Target: phosphonate C-P lyase system protein PhnH, from Pseudomonadota.

Target sequence: MPMRSLAQQFEDPIHDAQLAFRELLTALSRPGTVVKLRQPLGSPHPLNGTMAAIALTLVDGDCPTWLSRSIAMKEVRDYLHLHTNALLTAAPETASLAFVGDAADLPSLSCFHPGEAACPDKATTVVIRLPSLSGGRTITLSGPGIEATAAIDPAGLPDWFWPEWKKNAATYPLGVDVFLIDDAQVIGLPRSTKADW

Starting minibinder: MSEEQYRIALGLLLKYLRRFAKKYPKEFQEAVKRLRESGDVEALRSLAEKLGEEHDAIKEAVIRLVEELEELRRRSR

Modelled complex:
Amino acid sequence: MPMRSLAQQFEDPIHDAQLAFRELLTALSRPGTVVKLRQPLGSPHPLNGTMAAIALTLVDGDCPTWLSRSIAMKEVRDYLHLHTNALLTAAPETASLAFVGDAADLPSLSCFHPGEAACPDKATTVVIRLPSLSGGRTITLSGPGIEATAAIDPAGLPDWFWPEWKKNAATYPLGVDVFLIDDAQVIGLPRSTKADW
Amino acid sequence: MSEEQYRIALGLLLKYLRRFAKKYPKEFQEAVKRLRESGDVEALRSLAEKLGEEHDAIKEAVIRLVEELEELRRRSR
């Protein structure tokens, strides 16, 4: 059996992950702001470099990670096991991190873990890959971290997403947090952000 | 920074730290407990010091982030 070669992760795993974390924190702290995310040296298809960067930064061996069907193939699982010691789960309601490789794979947000009021880290962080972070319906954002309002127009989300987001935001301090990504960039939607359309 | 922003930022920080704090799981659990009970970050500072014994870059990154978060919280009060 030929040994399968896995894509390399960050060039400097500790330093690059620290910098990627700050980029993700910026995206959550200033919802709607488009943030460029540093990329690893490689990632296995169909995982793009943006999604891989988030996984390499946040995934661990103790808290479960869920992968949508479009990215749950062996190559991606092996990559995550090798580089993060990932604990993978088929149960989205237990997930600390959820990676949705295609918006068509996105389940209802209520399938994930809404967290606990006393535990800010228990709610699922959902990473959703879109074909583009622009060119879709204009959504007006407001709430903490936004001066007055901000506008986003991500393309490719299903029509039911924003009504479900509204329900998610209404459950604060419970609820999931979302990163919308493309091939290079991230927009953060923390559970405290209100959306109008 | 509002209380909502602070909670969300700390939640993401804890997810980031979990990969680096496996050597000190009791200290990580204490940090989560104190954050949950009172919003107190001193156990996170202590964990950063222990991580720094092997990874100075991690210590510096965690300490800086905790200080930035606490400063933002103080200004928003």
């Amino acid at each position: 059996m030929p040994m399968r070669s896995l894509a390399q992760q960050f060039e400097d795993p500790i330093h690059d992950a620290q910098l990627a974390f700050r980029e993700l924190l910026t995206a959550l702290s200033r919802p709607g702001t488009v943030v460029k995310l540093r990329q690893p040296l490689g990632s296995p298809h169909p995982l793009n470099g943006t999604m891989a960067a988030i996984a390499l930064t946040l995934v661990d061996g103790d808290c479960p990670t869920w992968l949508s069907r479009s990215i749950a193939m062996k190559e991606v699982r092996d990559y995550l096991h090798l580089h993060t010691n990932a604990l993978l789960t088929a149960a989205p309601e237990t997930a600390s991190l959820a990676f949705v490789g295609d918006a068509a794979d996105l389940p209802s947000l209520s399938c994930f873990h809404p967290g606990e009021a006393a535990c800010p880290d228990k709610a699922t962080t959902v990473v959703i890959r879109l074909p583009s972070l622009s060119g879709g319906r204009t959504i007006t954002l407001s709430g903490p971290g936004i001066e007055a309002t901000a506008a986003i127009d991500p393309a490719g989300l299903p029509d039911w997403f924003w009504p479900e987001w509204k329900k998610n935001a209404a459950t604060y301090p419970l609820g999931v947090d979302v990163f919308l990504i493309d091939d290079a960039q991230v927009i953060g939607l923390p559970r405290s952000t209100k959306a109008d359309w | 920074m509002s209380e909502e922003q602070y909670r969300i930022a700390l939640g993401l920080l804890l997810k980031y730290l979990r990969r680096f704090a496996k050597k000190y799981p009791k200290e990580f659990q204490e940090a989560v407990k104190r954050l949950r009970e009172s919003g107190d970050v001193e156990a996170l500072r202590s964990l950063a010091e222990k991580l720094g014994e092997e990874h100075d870059a991690i210590k510096e990154a965690v300490i800086r982030l905790v200080e930035e978060l606490e400063e933002l919280r103080r200004r928003s009060r």

All structures and effects on binding described here are computed predictions, not measurements.

Predicted binding to the target after E4→Y + K15→L is much reduced. In binder helix 1, K15 hydrogen-bonds to target T125 and the backbone of S96 and A123, whereas leucine only rests against target C63 and L97. The new tyrosine keeps contact with target Y172, but the pose shifts. Losing the lysine's bonds is a plausible cause, though neither substitution is isolated.

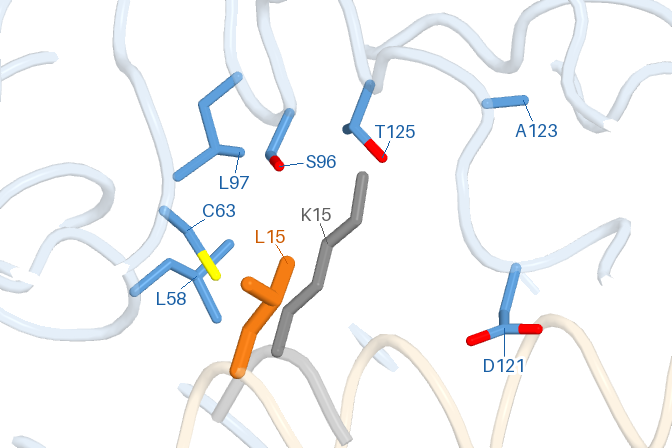
K15→L, with the old side chain gray, the new one orange and target residues, including S96, A123 and T125, blue. Dashes in these pictures mark polar contacts in a single prediction; a bond that most other predictions lack is treated as absent in the text.

In this binder, R7→P + Y16→D is predicted to reduce binding sharply. Proline gives up a hydrogen bond to the backbone of target A117 and may strain helix 1. Aspartate bonds to target Q18, but replaces a ring that lies against target Q18, F21 and T57.

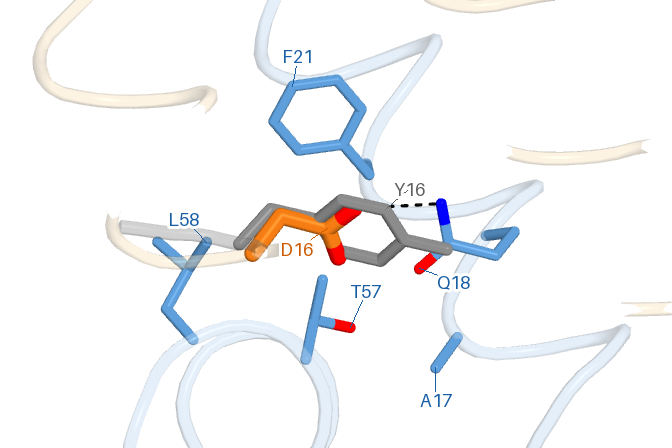
Y16→D beside target Q18, F21 and T57.

The I8→F + R19→V candidate shows far poorer predicted binding. Binder position 8 moves from target L28 and P190 to P120, Y172, P173 and R191. Valine at 19 touches target L58 but cannot reproduce the arginine's hydrogen bonds to the target backbone at L56, V59 and H83. Either change could be responsible.

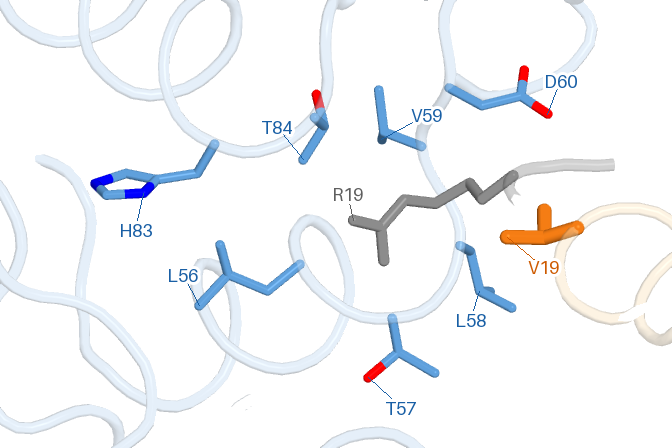
R19→V with target L56, L58, V59 and H83.

Modelled binding after I8→Y alone is much weaker. The tyrosine retains target L28 and P190 and adds a hydrogen bond to S192, while binder K15 and R19 each lose a contact. The site probably suits a compact aliphatic side chain better than a large ring.

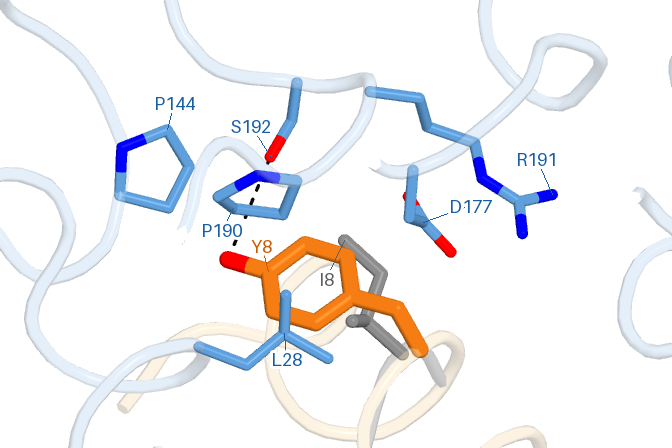
I8→Y among target L28, P190 and S192.

L13→K + V32→A greatly reduces predicted binding. Binder L13 lies against target F21, while the lysine meets target L25, L28 and S29 in a shifted pose that strips binder E4 of its contacts. V32, in binder helix 2, only grazes target D121 to begin with, so a charge on the hydrophobic face is the likelier culprit.

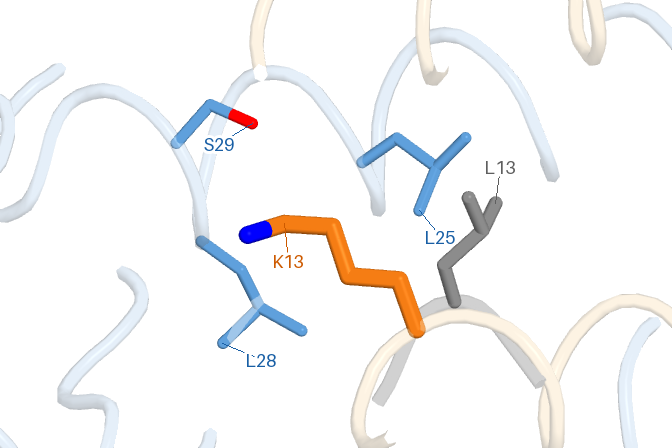
L13→K near target L25, L28 and S29, with the old binder laid onto the new pose.

The Q5→N candidate shows essentially unchanged predicted binding. The shorter amide trades a hydrogen bond to the backbone of target S29 for bonds to target S192 and the P144 backbone, apparently an even exchange.

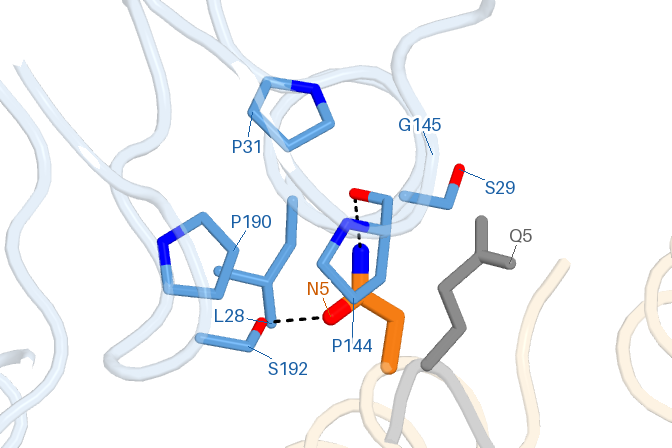
Q5→N with target S29, P144 and S192.

Computed binding after Y16→F is about the same. Phenylalanine keeps target Q18, F21 and T57 and adds A17, suggesting that the hydroxyl is dispensable. The starting design remains the parent, the best design so far.

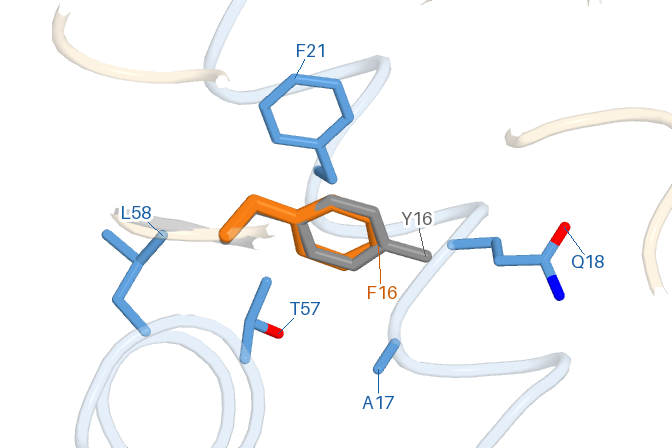
Y16→F against target A17, Q18, F21 and T57.

In this binder, L65→S + E70→R is predicted to boost binding, and the candidate becomes the parent. Serine 65, in binder helix 4, keeps the leucine's contact with target F21 and adds a hydrogen bond to Q18. Binder position 70 has no steady target contact before or after. The new bond may explain the gain, but a contribution from the charge reversal cannot be excluded.

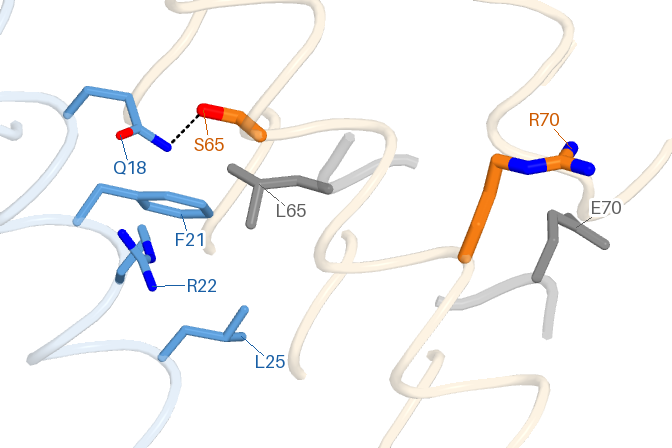
L65→S + E70→R, with target Q18, F21, R22 and L25.

The L72→M candidate shows better predicted binding and is carried forward. Both side chains merely brush target S29 from helix 4, so local contacts do not explain the result. Elsewhere, binder M1 reaches target P144 and binder I8 regains target L28.

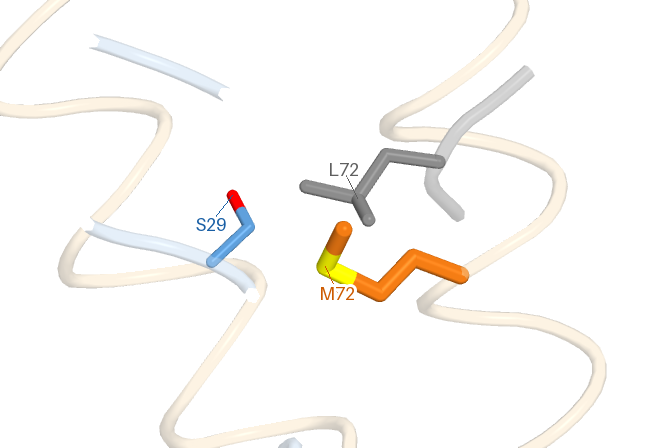
L72→M near target S29.

Predicted binding after Q5→N + H55→N is improved, making this the parent. Binder N5 exchanges the glutamine's bond to target S29 for bonds to S192 and the backbone of L28 and P144. In a binder loop, N55 has less contact with target I14 than the histidine does. Since Q5→N alone is neutral in the starting design, the gain may depend on H55→N or on the substitutions already adopted.

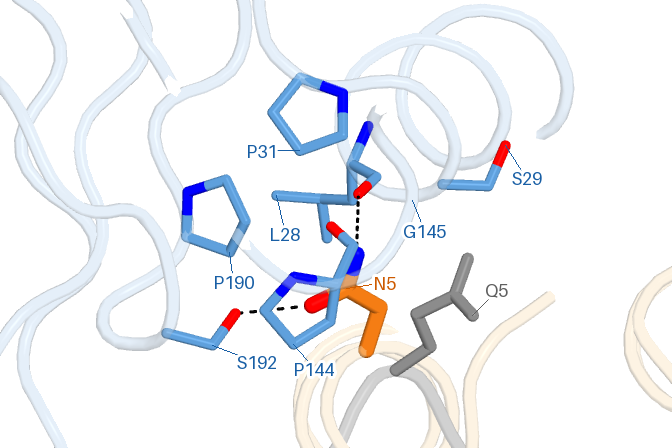
Q5→N with target L28, S29, P144 and S192.

A9→V + L69→E is expected to reduce binding severely. Valine presses more closely on target L25 and S29 than alanine does, and nearby binder N5 loses its bonds to the target backbone. Glutamate abandons the hydrophobic contact of binder L69 with target L25. Crowding and lost packing may both contribute.

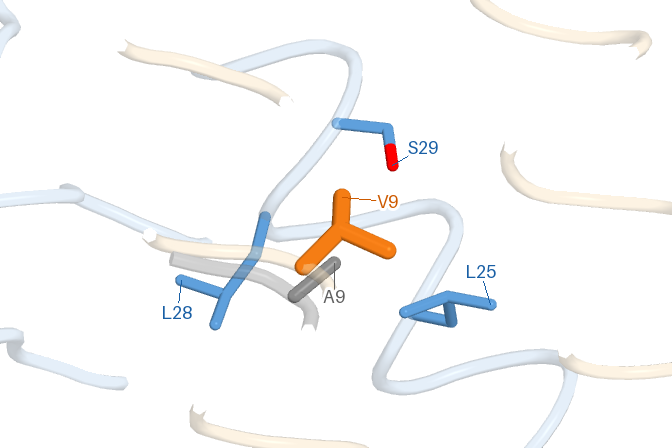
A9→V facing target L25, L28 and S29.

The Y16→F + R19→Q candidate shows little change in predicted binding and is not kept. Phenylalanine again preserves the ring's contacts. Glutamine retains the arginine's hydrogen bond to the backbone of target T57, though not to L56, so a positive charge seems unnecessary here.

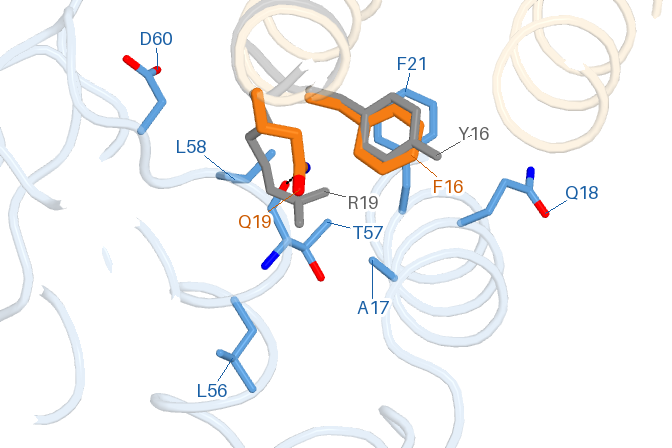
Y16→F + R19→Q with target Q18, F21, L56 and T57.

Modelled binding after R19→K + A61→S is reduced. Lysine keeps the bonds to the backbone of target L56 and T57 but loses touch with L58. Serine, in helix 4, stays against target Q18 and adds a bond to the I14 backbone. These contacts do not readily explain the decline, as glutamine at 19 also lacks the L58 contact.

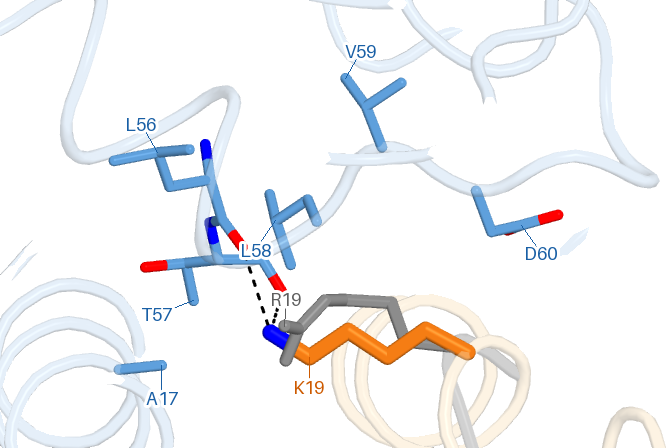
R19→K beside target L56, T57 and L58.

In this binder, S65→R strongly reduces predicted binding. Arginine makes no lasting target contact, forfeiting the serine's bond to target Q18 and its contact with F21, and binder R64 also leaves target Q18. A long, charged side chain appears to fit poorly here.

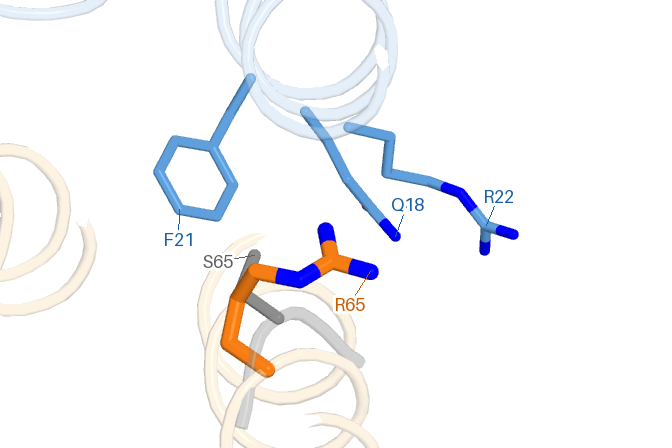
S65→R with target Q18, F21 and R22.

The A9→F + R64→N candidate shows poorer predicted binding. Phenylalanine covers target L25, L28 and S29, but binder S2 and E4 lose target P144, and the asparagine in helix 4 scarcely reaches target Q18, where the arginine packs. As with valine, extra bulk at 9 may disturb the start of helix 1, although neither is tested alone.

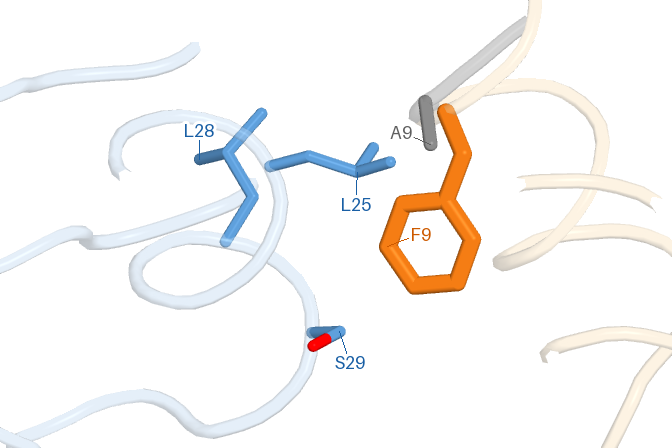
A9→F facing target L25, L28 and S29.

The best design carries Q5→N + H55→N + L65→S + E70→R + L72→M. It is predicted to bind far better than the start, with a confidently modelled interface.

Final sequence: MSEENYRIALGLLLKYLRRFAKKYPKEFQEAVKRLRESGDVEALRSLAEKLGEENDAIKEAVIRSVEELREMRRRSR

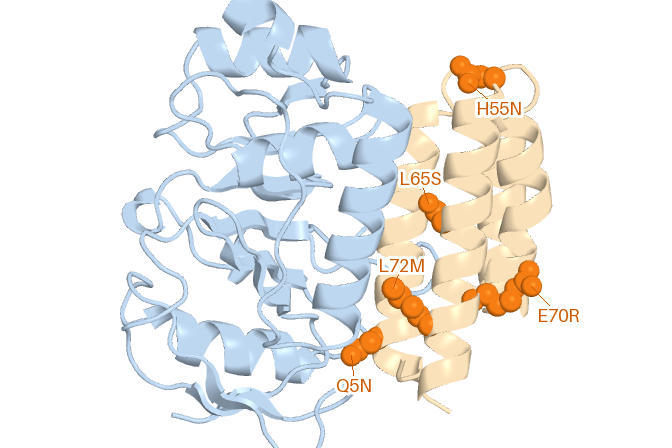
The final complex, with the target pale blue, the binder pale orange and side chains that differ from the start as orange spheres.

Against PhnH, the predictions favor a hydrophobic face on binder helix 1: compact I8 on target P190, L12 among target F21, L24, L28, L58 and F179, and both L13 and an aromatic residue at 16 on target F21. Polar binder residues flank this face. N5 and K15 bond to the target backbone, R18 pairs with target D121, and arginine or glutamine at 19 bonds to the backbone of target T57.

On binder helix 4, the favored design has a small hydrogen-bonding serine at 65 beside target Q18, acidic E68 paired with target R22, and hydrophobic L69 and M72 on target L25. The predictions argue most directly against tyrosine at binder position 8 and arginine at 65. On the weaker evidence of paired substitutions, they also discourage proline at 7, extra bulk at 9, charge at 13, 16 or 69, and aliphatic replacements at 15 or 19.